# Minibinder replacements against creatinine amidohydrolase

The target is bacterial creatinine amidohydrolase.

Target sequence: MLLALSTWQEIEAYLERSTAIIIPIGSTEQHGPNGLIGTDSICPTHIAAGMAEKEDMLVAPTISYGMSQHHMAFAGSATLSPSTLMAVVIDIVGSFRQHGFTHFYFLNGHGGNIAPVTSAFSEIYAGHGNDKTSPRCRLANWWRDSAIAALAKELYGNAEGYHATVSEVALSYHAHPEAVKHAEMEPAVAPTDEFYDAADFRRKFPDGRIGSSPQLATVADGERFYQLAVETLTKDFHAFVANS

Starting binder: RERFIRMMRRIAGFFGEEFEDFNEKAEKLFEEFEKRIENADEEEMKQIFDQFMYRLYYLFQPPFGIR

The predicted pose of the binder on its target:
């Protein structure tokens, strides 16, 4: 059940059977020569929609802007400050709480969101003290699931990388096969290094990739990641709701 | 002011525990930013907090969550 495609009366009916909601969250940032700007938002949105097709789950609209300051040397990247992203998360959770939602499953596609979003959870919990009606929040980073990480290693080994990874590009292509891009890239597998700001990032990673070879991405592999992610993250969601 | 200091302390503690090798670096960074916030107005406090979060992210980022 997609919130954006539902009526308020349908949500009232849903709240009679469940108080849990999935909130996809991503970013708007460069993903190398062939990776879509929307990849970090597309991936969790696509997975969450698949979860809701198989089971009685509610999926909120995606938070499609994240903390992407380190990508600001590349055109099309857009960032929220950490404090702004925290405020967005706090306000959204607070809004849904007023309607009786209790469990907030944030399905994340972007590493830059981890610190601000987990900090927002800490602030939400601090605002409720010892109240047993305190909300429960989880940040699920889809690419860090052990089964998903194992599949990426099986298919690509070291060519998976850390940014503009083959798995995320492939999954985004499965969601939008009409948007597949082709680009020459050299070296085939991008370098890795430390970086300290957006200018340093572009100097060290001139085409935006980190350790990856996203030219290997296919729609067919994207389907494999989609099916696996829907299966394993549905189990993670149920464990979260049952155990918190 | 005190809310921002509390948030920064909690975040630094979280990163220090998640990344044991960086616990001392996170504490040192918190102490640096705590001093900066003592004389800041409300607008400056938000900017200082955001800079603290950027510094933490860059300090701890690889390999755990670039995507």
């Amino acid at each position: 059940m997609l919130l954006a495609l539902s009526t308020w009366q349908e949500i009232e009916a849903y709240l009679e059977r469940s108080t849990a909601i999935i909130i996809p969250i991503g970013s708007t940032e460069q993903h190398g020569p062939n990776g879509l700007i929307g990849t970090d938002s597309i991936c969790p949105t696509h997975i969450a929609a698949g979860m809701a097709e198989k089971e009685d789950m509610l999926v909120a609209p995606t938070i499609s802007y994240g903390m992407s300051q380190h990508h600001m040397a590349f055109a099309g990247s857009a960032t929220l400050s950490p404090s702004t992203l925290m405020a967005v998360v706090i306000d959204i959770v607070g809004s849904f709480r007023q309607h009786g939602f209790t469990h907030f499953y944030f399905l994340n596609g972007h590493g830059g969101n981890i610190a601000p979003v987990t900090s927002a959870f800490s602030e939400i919990y601090a605002g409720h003290g010892n109240d047993k009606t305190s909300p429960r929040c989880r940040l699920a980073n889809w690419w860090r699931d052990s089964a998903i990480a194992a599949l990426a290693k099986e298919l690509y080994g070291n060519a998976e990388g850390y940014h503009a990874t083959v798995s995320e590009v492939a999954l985004s292509y499965h969601a939008h096969p009409e948007a597949v891009k082709h680009a020459e890239m050299e070296p085939a597998v991008a370098p890795t290094d430390e970086f300290y700001d957006a200018a340093d990032f572009r100097r060290k990673f001139p085409d935006g990739r980190i350790g990856s070879s996203p030219q290997l991405a296919t729609v067919a592999d994207g389907e494999r990641f989609y099916q696996l992610a829907v299966e394993t993250l549905t189990k993670d969601f149920h464990a979260f709701v049952a155990n918190s | 002011r005190e809310r921002f200091i509390r948030m920064m302390r909690r975040i630094a503690g979280f990163f220090g525990e998640e990344f044991e090798d960086f616990n001392e670096k996170a504490e040192k960074l918190f102490e640096e930013f705590e001093k900066r916030i003592e004389n800041a107005d409300e607008e400056e406090m938000k900017q200082i907090f955001d800079q603290f979060m950027y510094r933490l992210y860059y300090l701890f980022q690889p390999p755990f969550g670039i995507r």

All structures and outcomes here are computed predictions, untested by experiment.

## The binder's tail and its surroundings

What do Ile66→Gln and Arg67→Leu do to the starting binder?

Prediction: The pair is neutral and is not kept. Gln66 only grazes target His163 and Phe195, where isoleucine packs. Leu67 loses the salt bridge to target Glu160 but still lies against Trp143, Thr165 and Glu168, suggesting that the positive charge is dispensable here.

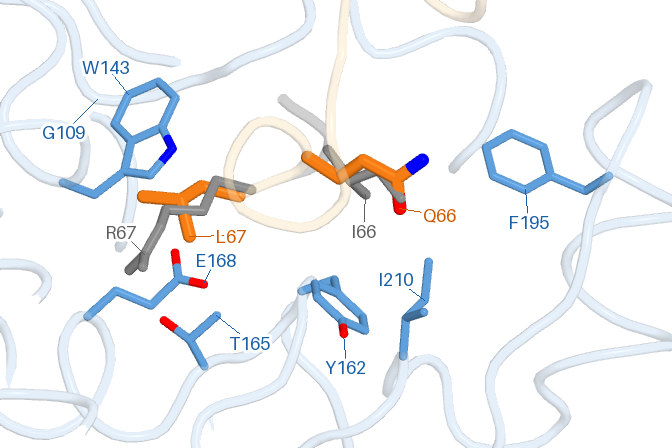
Arg67→Leu and Ile66→Gln near target Trp143 and Phe195, with old side chains gray, new ones orange and target residues blue. Only one of the repeated predictions is pictured each time, with dashes for its possible hydrogen bonds; only those that persist from model to model count as bonds in the text.

How does a mutant with Arg10→Ser, Gln61→Ile and Arg67→Leu fare?

Prediction: It ranks level with the start and is set aside. Ser10 hydrogen-bonds to target Ser122, and Ile61 reaches target Phe195. Binder Arg6 takes over Arg10's salt bridge to target Glu123, which may cushion that loss.

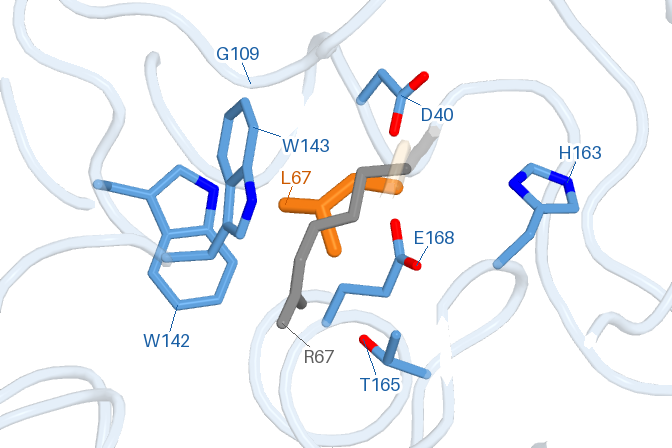
Arg67→Leu beside target Trp143, Thr165 and Glu168.

What about Phe64→Asp, Ile66→Phe and Arg67→Asp?

Prediction: The ranking hardly moves, so the starting binder stays. Asp67 gives up arginine's contacts and sits near the like-charged target Glu168, while Asp64 stays peripheral. Phe66 gains a backbone hydrogen bond with target Gly111, but the contacts do not fully explain this tolerance.

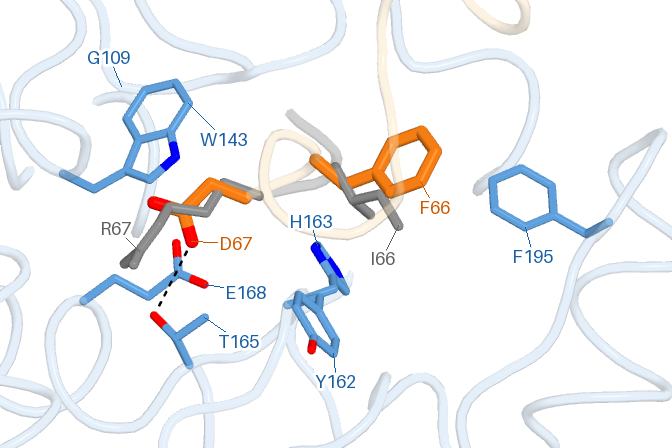
Arg67→Asp and Ile66→Phe near target Glu168 and Phe195.

What follows from Ile11→Glu, Gln61→Met and Arg67→Lys?

Prediction: The calculation has no clear preference, and none is adopted. Glu11 replaces packing with hydrogen bonds at target Ser119 and also bonds to Thr118. These may offset the polar contacts lost by Lys67, which stays against target Trp143. Met61 makes no lasting contact.

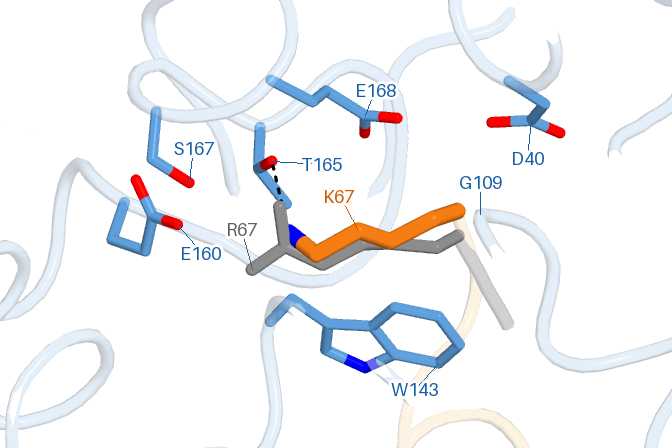
Arg67→Lys near target Trp143, Glu160 and Glu168.

## The third helix and the tail

How do Asp50→His and Arg67→Trp compare with the start?

Prediction: They rank far lower. Asp50 ordinarily hydrogen-bonds to target Ser81 and Ser83, including the Ser83 backbone, a setting suited to a small carboxylate. The mutant cannot be placed reliably on the target, and either new ring could be responsible.

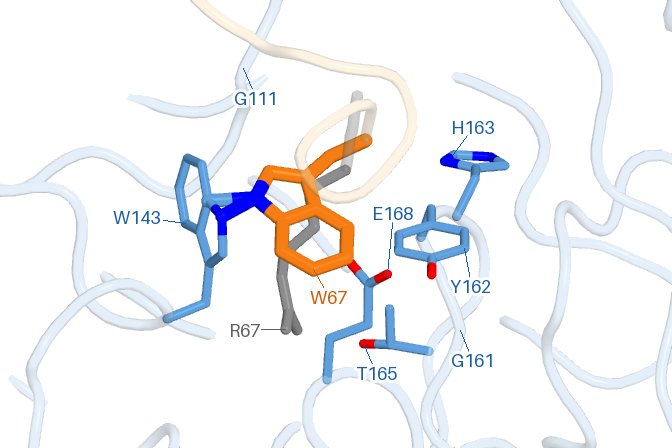
Arg67→Trp near target Trp143, Tyr162 and Glu168.

What happens with Tyr57→Phe and Ile66→Met?

Prediction: This mutant comes out ahead and becomes the best design so far. Phe57 loses a hydrogen bond to target His70 but keeps its packing and adds Phe195. Flexible Met66 reaches target Tyr162 and Ile210 and forms a backbone hydrogen bond with Gly111. Broader nonpolar packing may explain the gain, though neither replacement is isolated.

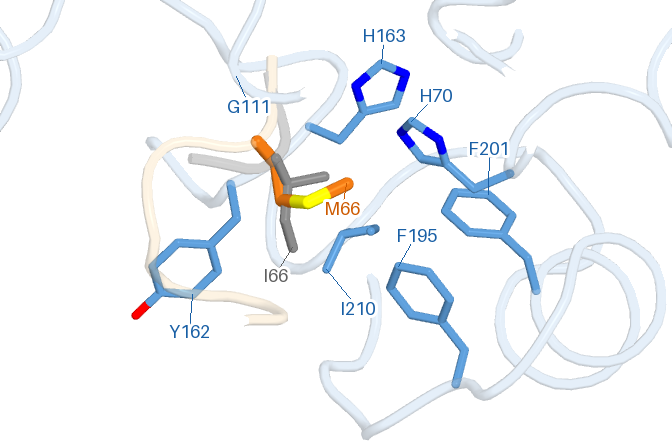
Ile66→Met among target Tyr162, Phe195 and Ile210.

Where does a mutant with Asp50→Tyr and Arg67→Lys rank?

Prediction: It falls far behind the best design so far. No dependable bound arrangement emerges. Since Lys67 is tolerated in an earlier mutant, the likelier cause is a bulky ring disrupting Asp50's hydrogen bonds to the target serines.

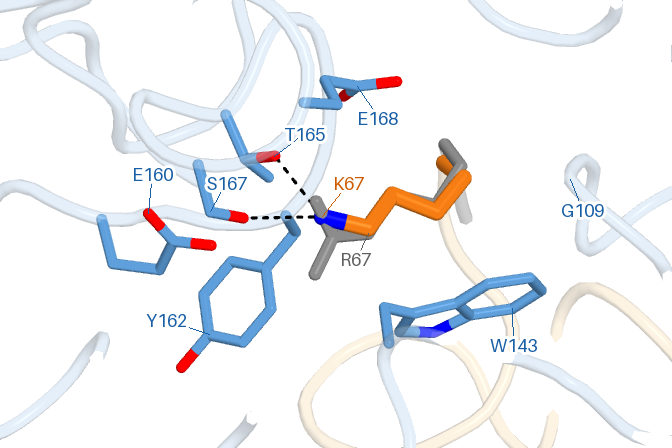
Arg67→Lys beside target Glu160, Thr165 and Glu168.

What is the effect of Tyr58→Arg with Phe64→Ile?

Prediction: The effect is neutral, and neither is kept. Arg58 trades a hydrogen bond to target Gln69 for one to the Phe195 backbone, while still lying along Phe195 and Tyr196. Ile64, like phenylalanine, only brushes the target.

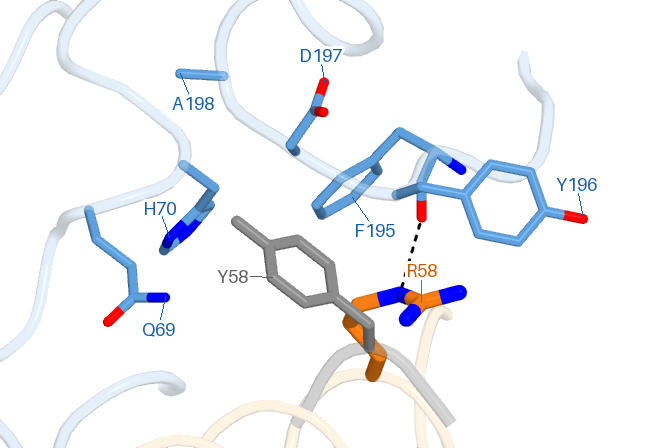
Tyr58→Arg near target Gln69, Phe195 and Tyr196.

How does the binder respond to Arg3→Lys and Gln61→Ala?

Prediction: Its rank is essentially unchanged. Lys3 loses the salt bridge to target Glu123, while Ala61 still touches target Phe195. Neither original side chain appears essential, though both stay in the design.

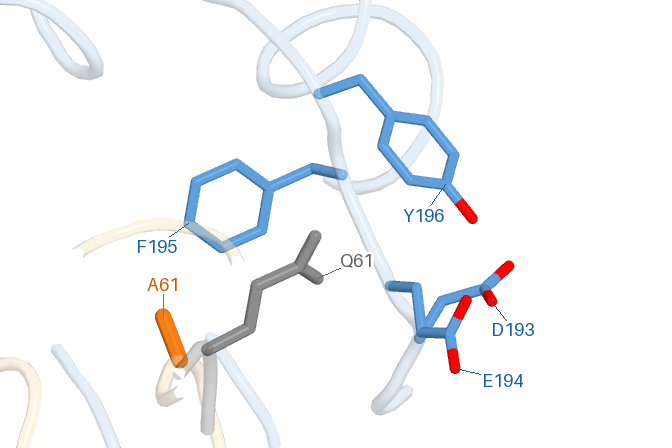
Gln61→Ala near target Asp193 and Phe195.

How do Met53→Arg and Arg67→Lys fare together?

Prediction: They are strongly deleterious, leaving the binder's placement uncertain. Met53 normally rests on a nonpolar patch formed by target Pro82, Ala115 and Pro116. Given the earlier tolerance of Lys67, the cost probably comes from forcing a charged group onto that patch.

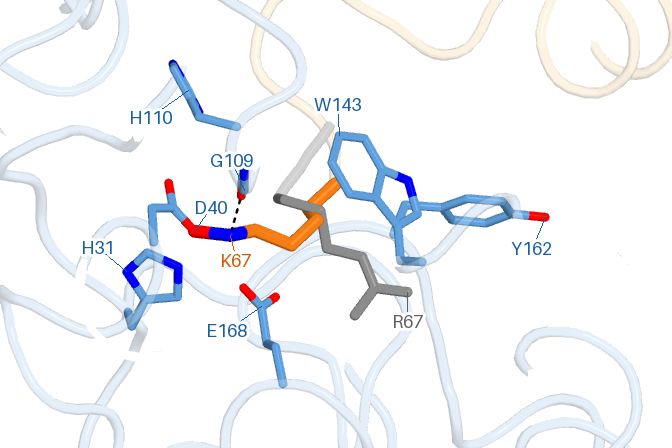
Arg67→Lys near target His110, Trp143 and Glu168.

What comes of Asp50→Glu and Phe64→Gly?

Prediction: The calculation disfavors them. Glu50 keeps the hydrogen bonds to target Ser83 but loses the one to Ser81, and binder Pro63 and Met66 stop packing against target Tyr162. The longer acid may fit less well, or glycine may loosen the helix end.

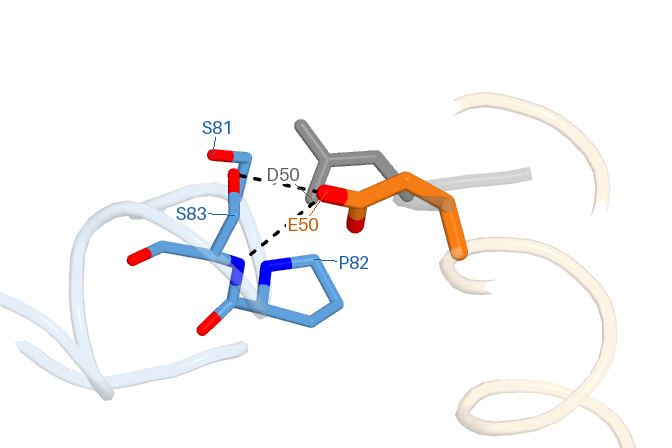
Asp50→Glu beside target Ser81, Pro82 and Ser83.

What do Lys46→Tyr, Gln61→Ala and Phe64→Leu do?

Prediction: The mutant ranks higher, and all three replacements are carried forward. Tyr46 settles against target Ser83, which lysine only skims. Leu64 packs against target Ile114 and Arg144, and its backbone hydrogen-bonds to Trp143, while Ala61 lets go of target Phe195. Firmer contact at two formerly marginal positions may account for the gain, though their shares cannot be separated.

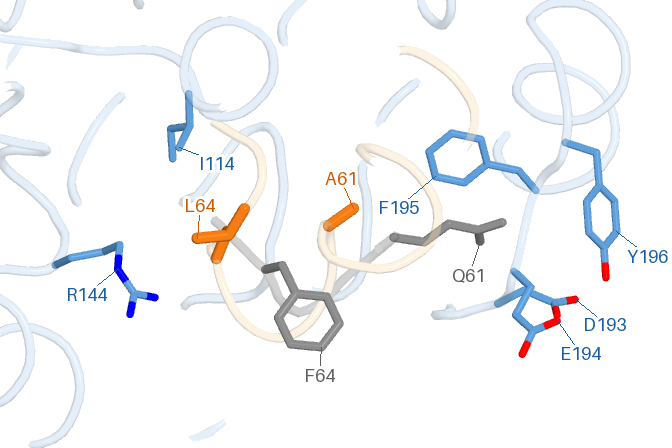
Phe64→Leu and Gln61→Ala with target Ile114, Arg144 and Phe195.

## The first helix, the third helix and the tail

Where do Arg10→Gln and Asp50→Glu leave the binder?

Prediction: It ranks far below the best design so far. Gln10 exchanges the salt bridge to target Glu123 for a hydrogen bond to Ser122. Glu50 still bonds to target Ser83 but no longer rests on Pro82. Earlier mutants tolerate losing that salt bridge, whereas every mutant lacking Asp50 falls behind, so the lengthened acid is the stronger suspect.

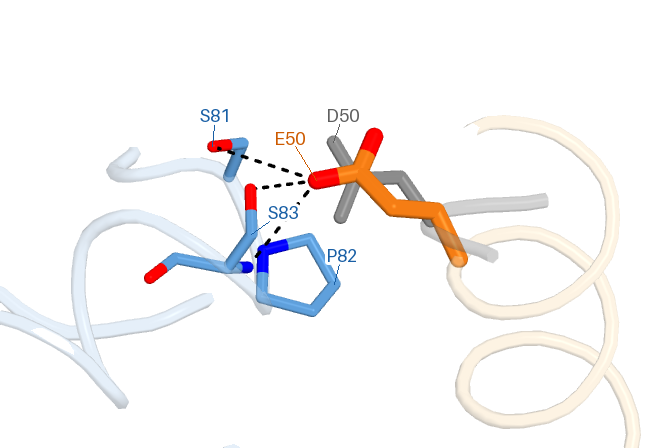
Asp50→Glu near target Ser81, Pro82 and Ser83.

What happens when Arg10→Glu accompanies Tyr58→Arg?

Prediction: The calculation favors the pair, giving a new best design so far. Arg58 again hydrogen-bonds to the backbone of target Phe195, and binder Tyr54 bonds to that of target Tyr196. Glu10 loses its salt bridge and faces a like charge in target Glu123. The same two backbone bonds appear in the earlier, neutral Arg58 mutant, so the contacts do not settle why this combination gains.

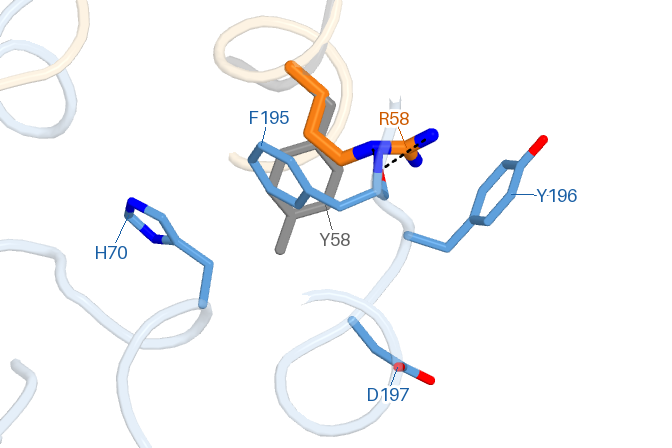
Tyr58→Arg beside target His70, Phe195 and Tyr196.

How does a mutant with Phe14→Tyr and Met53→Leu compare?

Prediction: It comes out behind. Tyr14 still meets target Thr118, and Leu53 touches the same three target residues as methionine, but binder Tyr46 and Phe49 both lose their packing against target Ser83. Branched leucine may seat the helix differently, although the added hydroxyl on Tyr14 could also contribute.

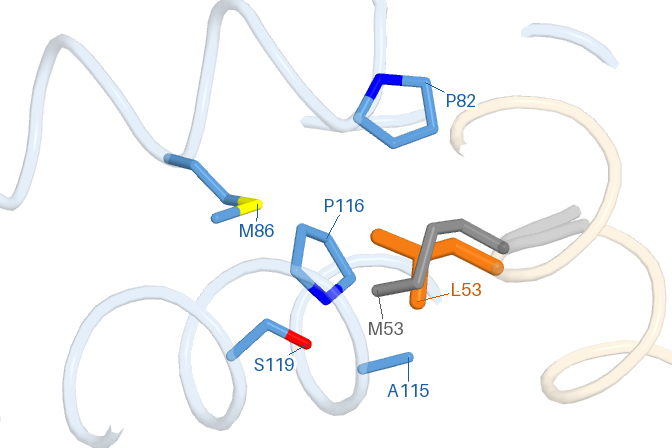
Met53→Leu among target Pro82, Ala115 and Pro116.

What is the outcome of Phe49→Trp with Met66→Asn?

Prediction: The pair is strongly disfavored. Asn66 gains hydrogen bonds to target His70 and His110 but gives up packing against Phe195 and Ile210. The larger Trp49 extends to target Ser119, while binder Tyr46 leaves target Ser83 and binder Arg6 loses its salt bridge to target Glu123. Lost nonpolar contact in the tail, crowding at position 49, or both could be at fault.

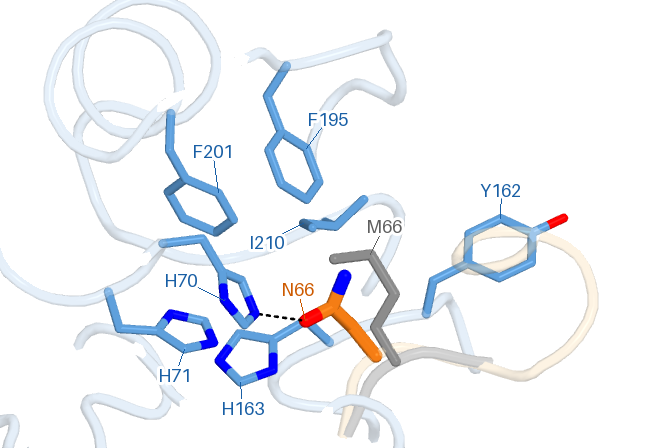
Met66→Asn near target His70, Phe195 and Ile210.

What about Met7→Leu and Pro62→Phe?

Prediction: Together they are beneficial, and both are kept. Leu7 stays against target Glu123 and adds Ser119. Where proline only grazes target Tyr162, Phe62 packs against both Tyr162 and Ile210, and binder Met66 regains its packing with that tyrosine. Fuller cover of this nonpolar surface is a plausible reason, though Leu7 may share the credit.

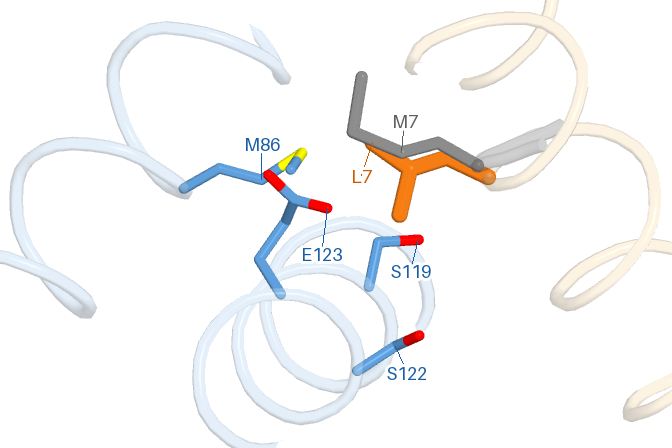
Met7→Leu near target Met86, Ser119 and Glu123.

How do Leu7→Val, Arg58→Lys and Arg67→Glu fare?

Prediction: They rank lower than the best design so far and are dropped. Val7 touches target Met86 in place of Ser119, and Lys58 bonds to the backbone of target Tyr196 instead of Phe195. Glu67 loses arginine's packing and its salt bridges to target Glu160 and Glu168, keeping only a backbone bond with Tyr162. That loss may matter, but Asp67 is tolerated in an earlier mutant, so charge alone is an incomplete explanation.

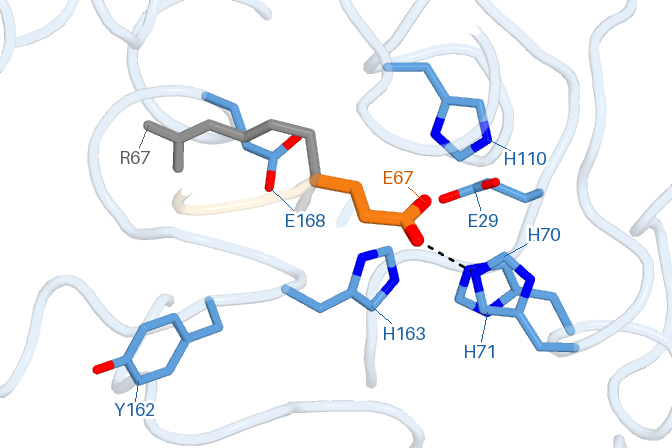
Arg67→Glu near target His110, Tyr162 and Glu168.

## The whole interface

The best design overall carries Met7→Leu, Arg10→Glu, Lys46→Tyr, Tyr57→Phe, Tyr58→Arg, Gln61→Ala, Pro62→Phe, Phe64→Leu and Ile66→Met. It ranks far higher than the start, and its interface is predicted with confidence.

Final binder: RERFIRLMREIAGFFGEEFEDFNEKAEKLFEEFEKRIENADEEEMYQIFDQFMYRLFRLFAFPLGMR

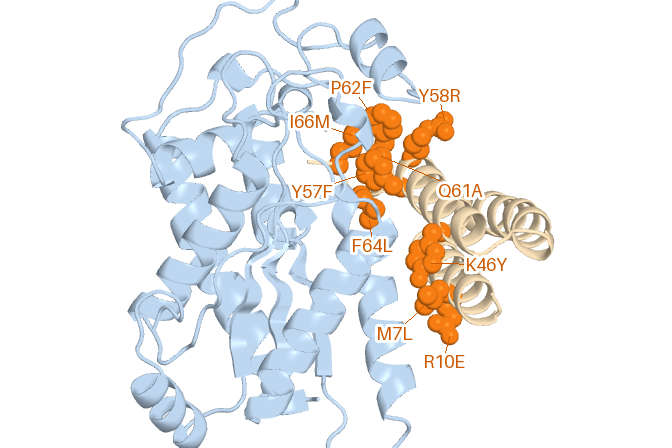
The final complex, with the target pale blue, the binder pale orange and side chains that differ from the start as orange spheres.

The predictions favor an interface carried by the binder's third helix and tail. At its center they prefer a short acid, Asp50, bonding to target Ser83, and a flexible nonpolar Met53 on target Pro82, Ala115 and Pro116. The favored combinations add nonpolar packing around these: Phe57 by target Met67 and His70, Phe62 and Met66 by target Tyr162 and Ile210, Leu64 by target Ile114, and Tyr46 by target Ser83. Because replacements always come in groups, each single preference is an inference.

Other binder positions look more permissive. Position 58 accepts tyrosine or arginine along target Phe195 and Tyr196, and positions 10 and 61 take varied side chains. Arg67 suits the acidic target Glu160 and Glu168, although several neutral mutants do without it.

The predictions argue against anything larger than aspartate at binder position 50 and against a charged or branched residue at 53. With less certainty, they also disfavor tryptophan at 49 or 67, a short polar asparagine at 66, and glutamate at 67.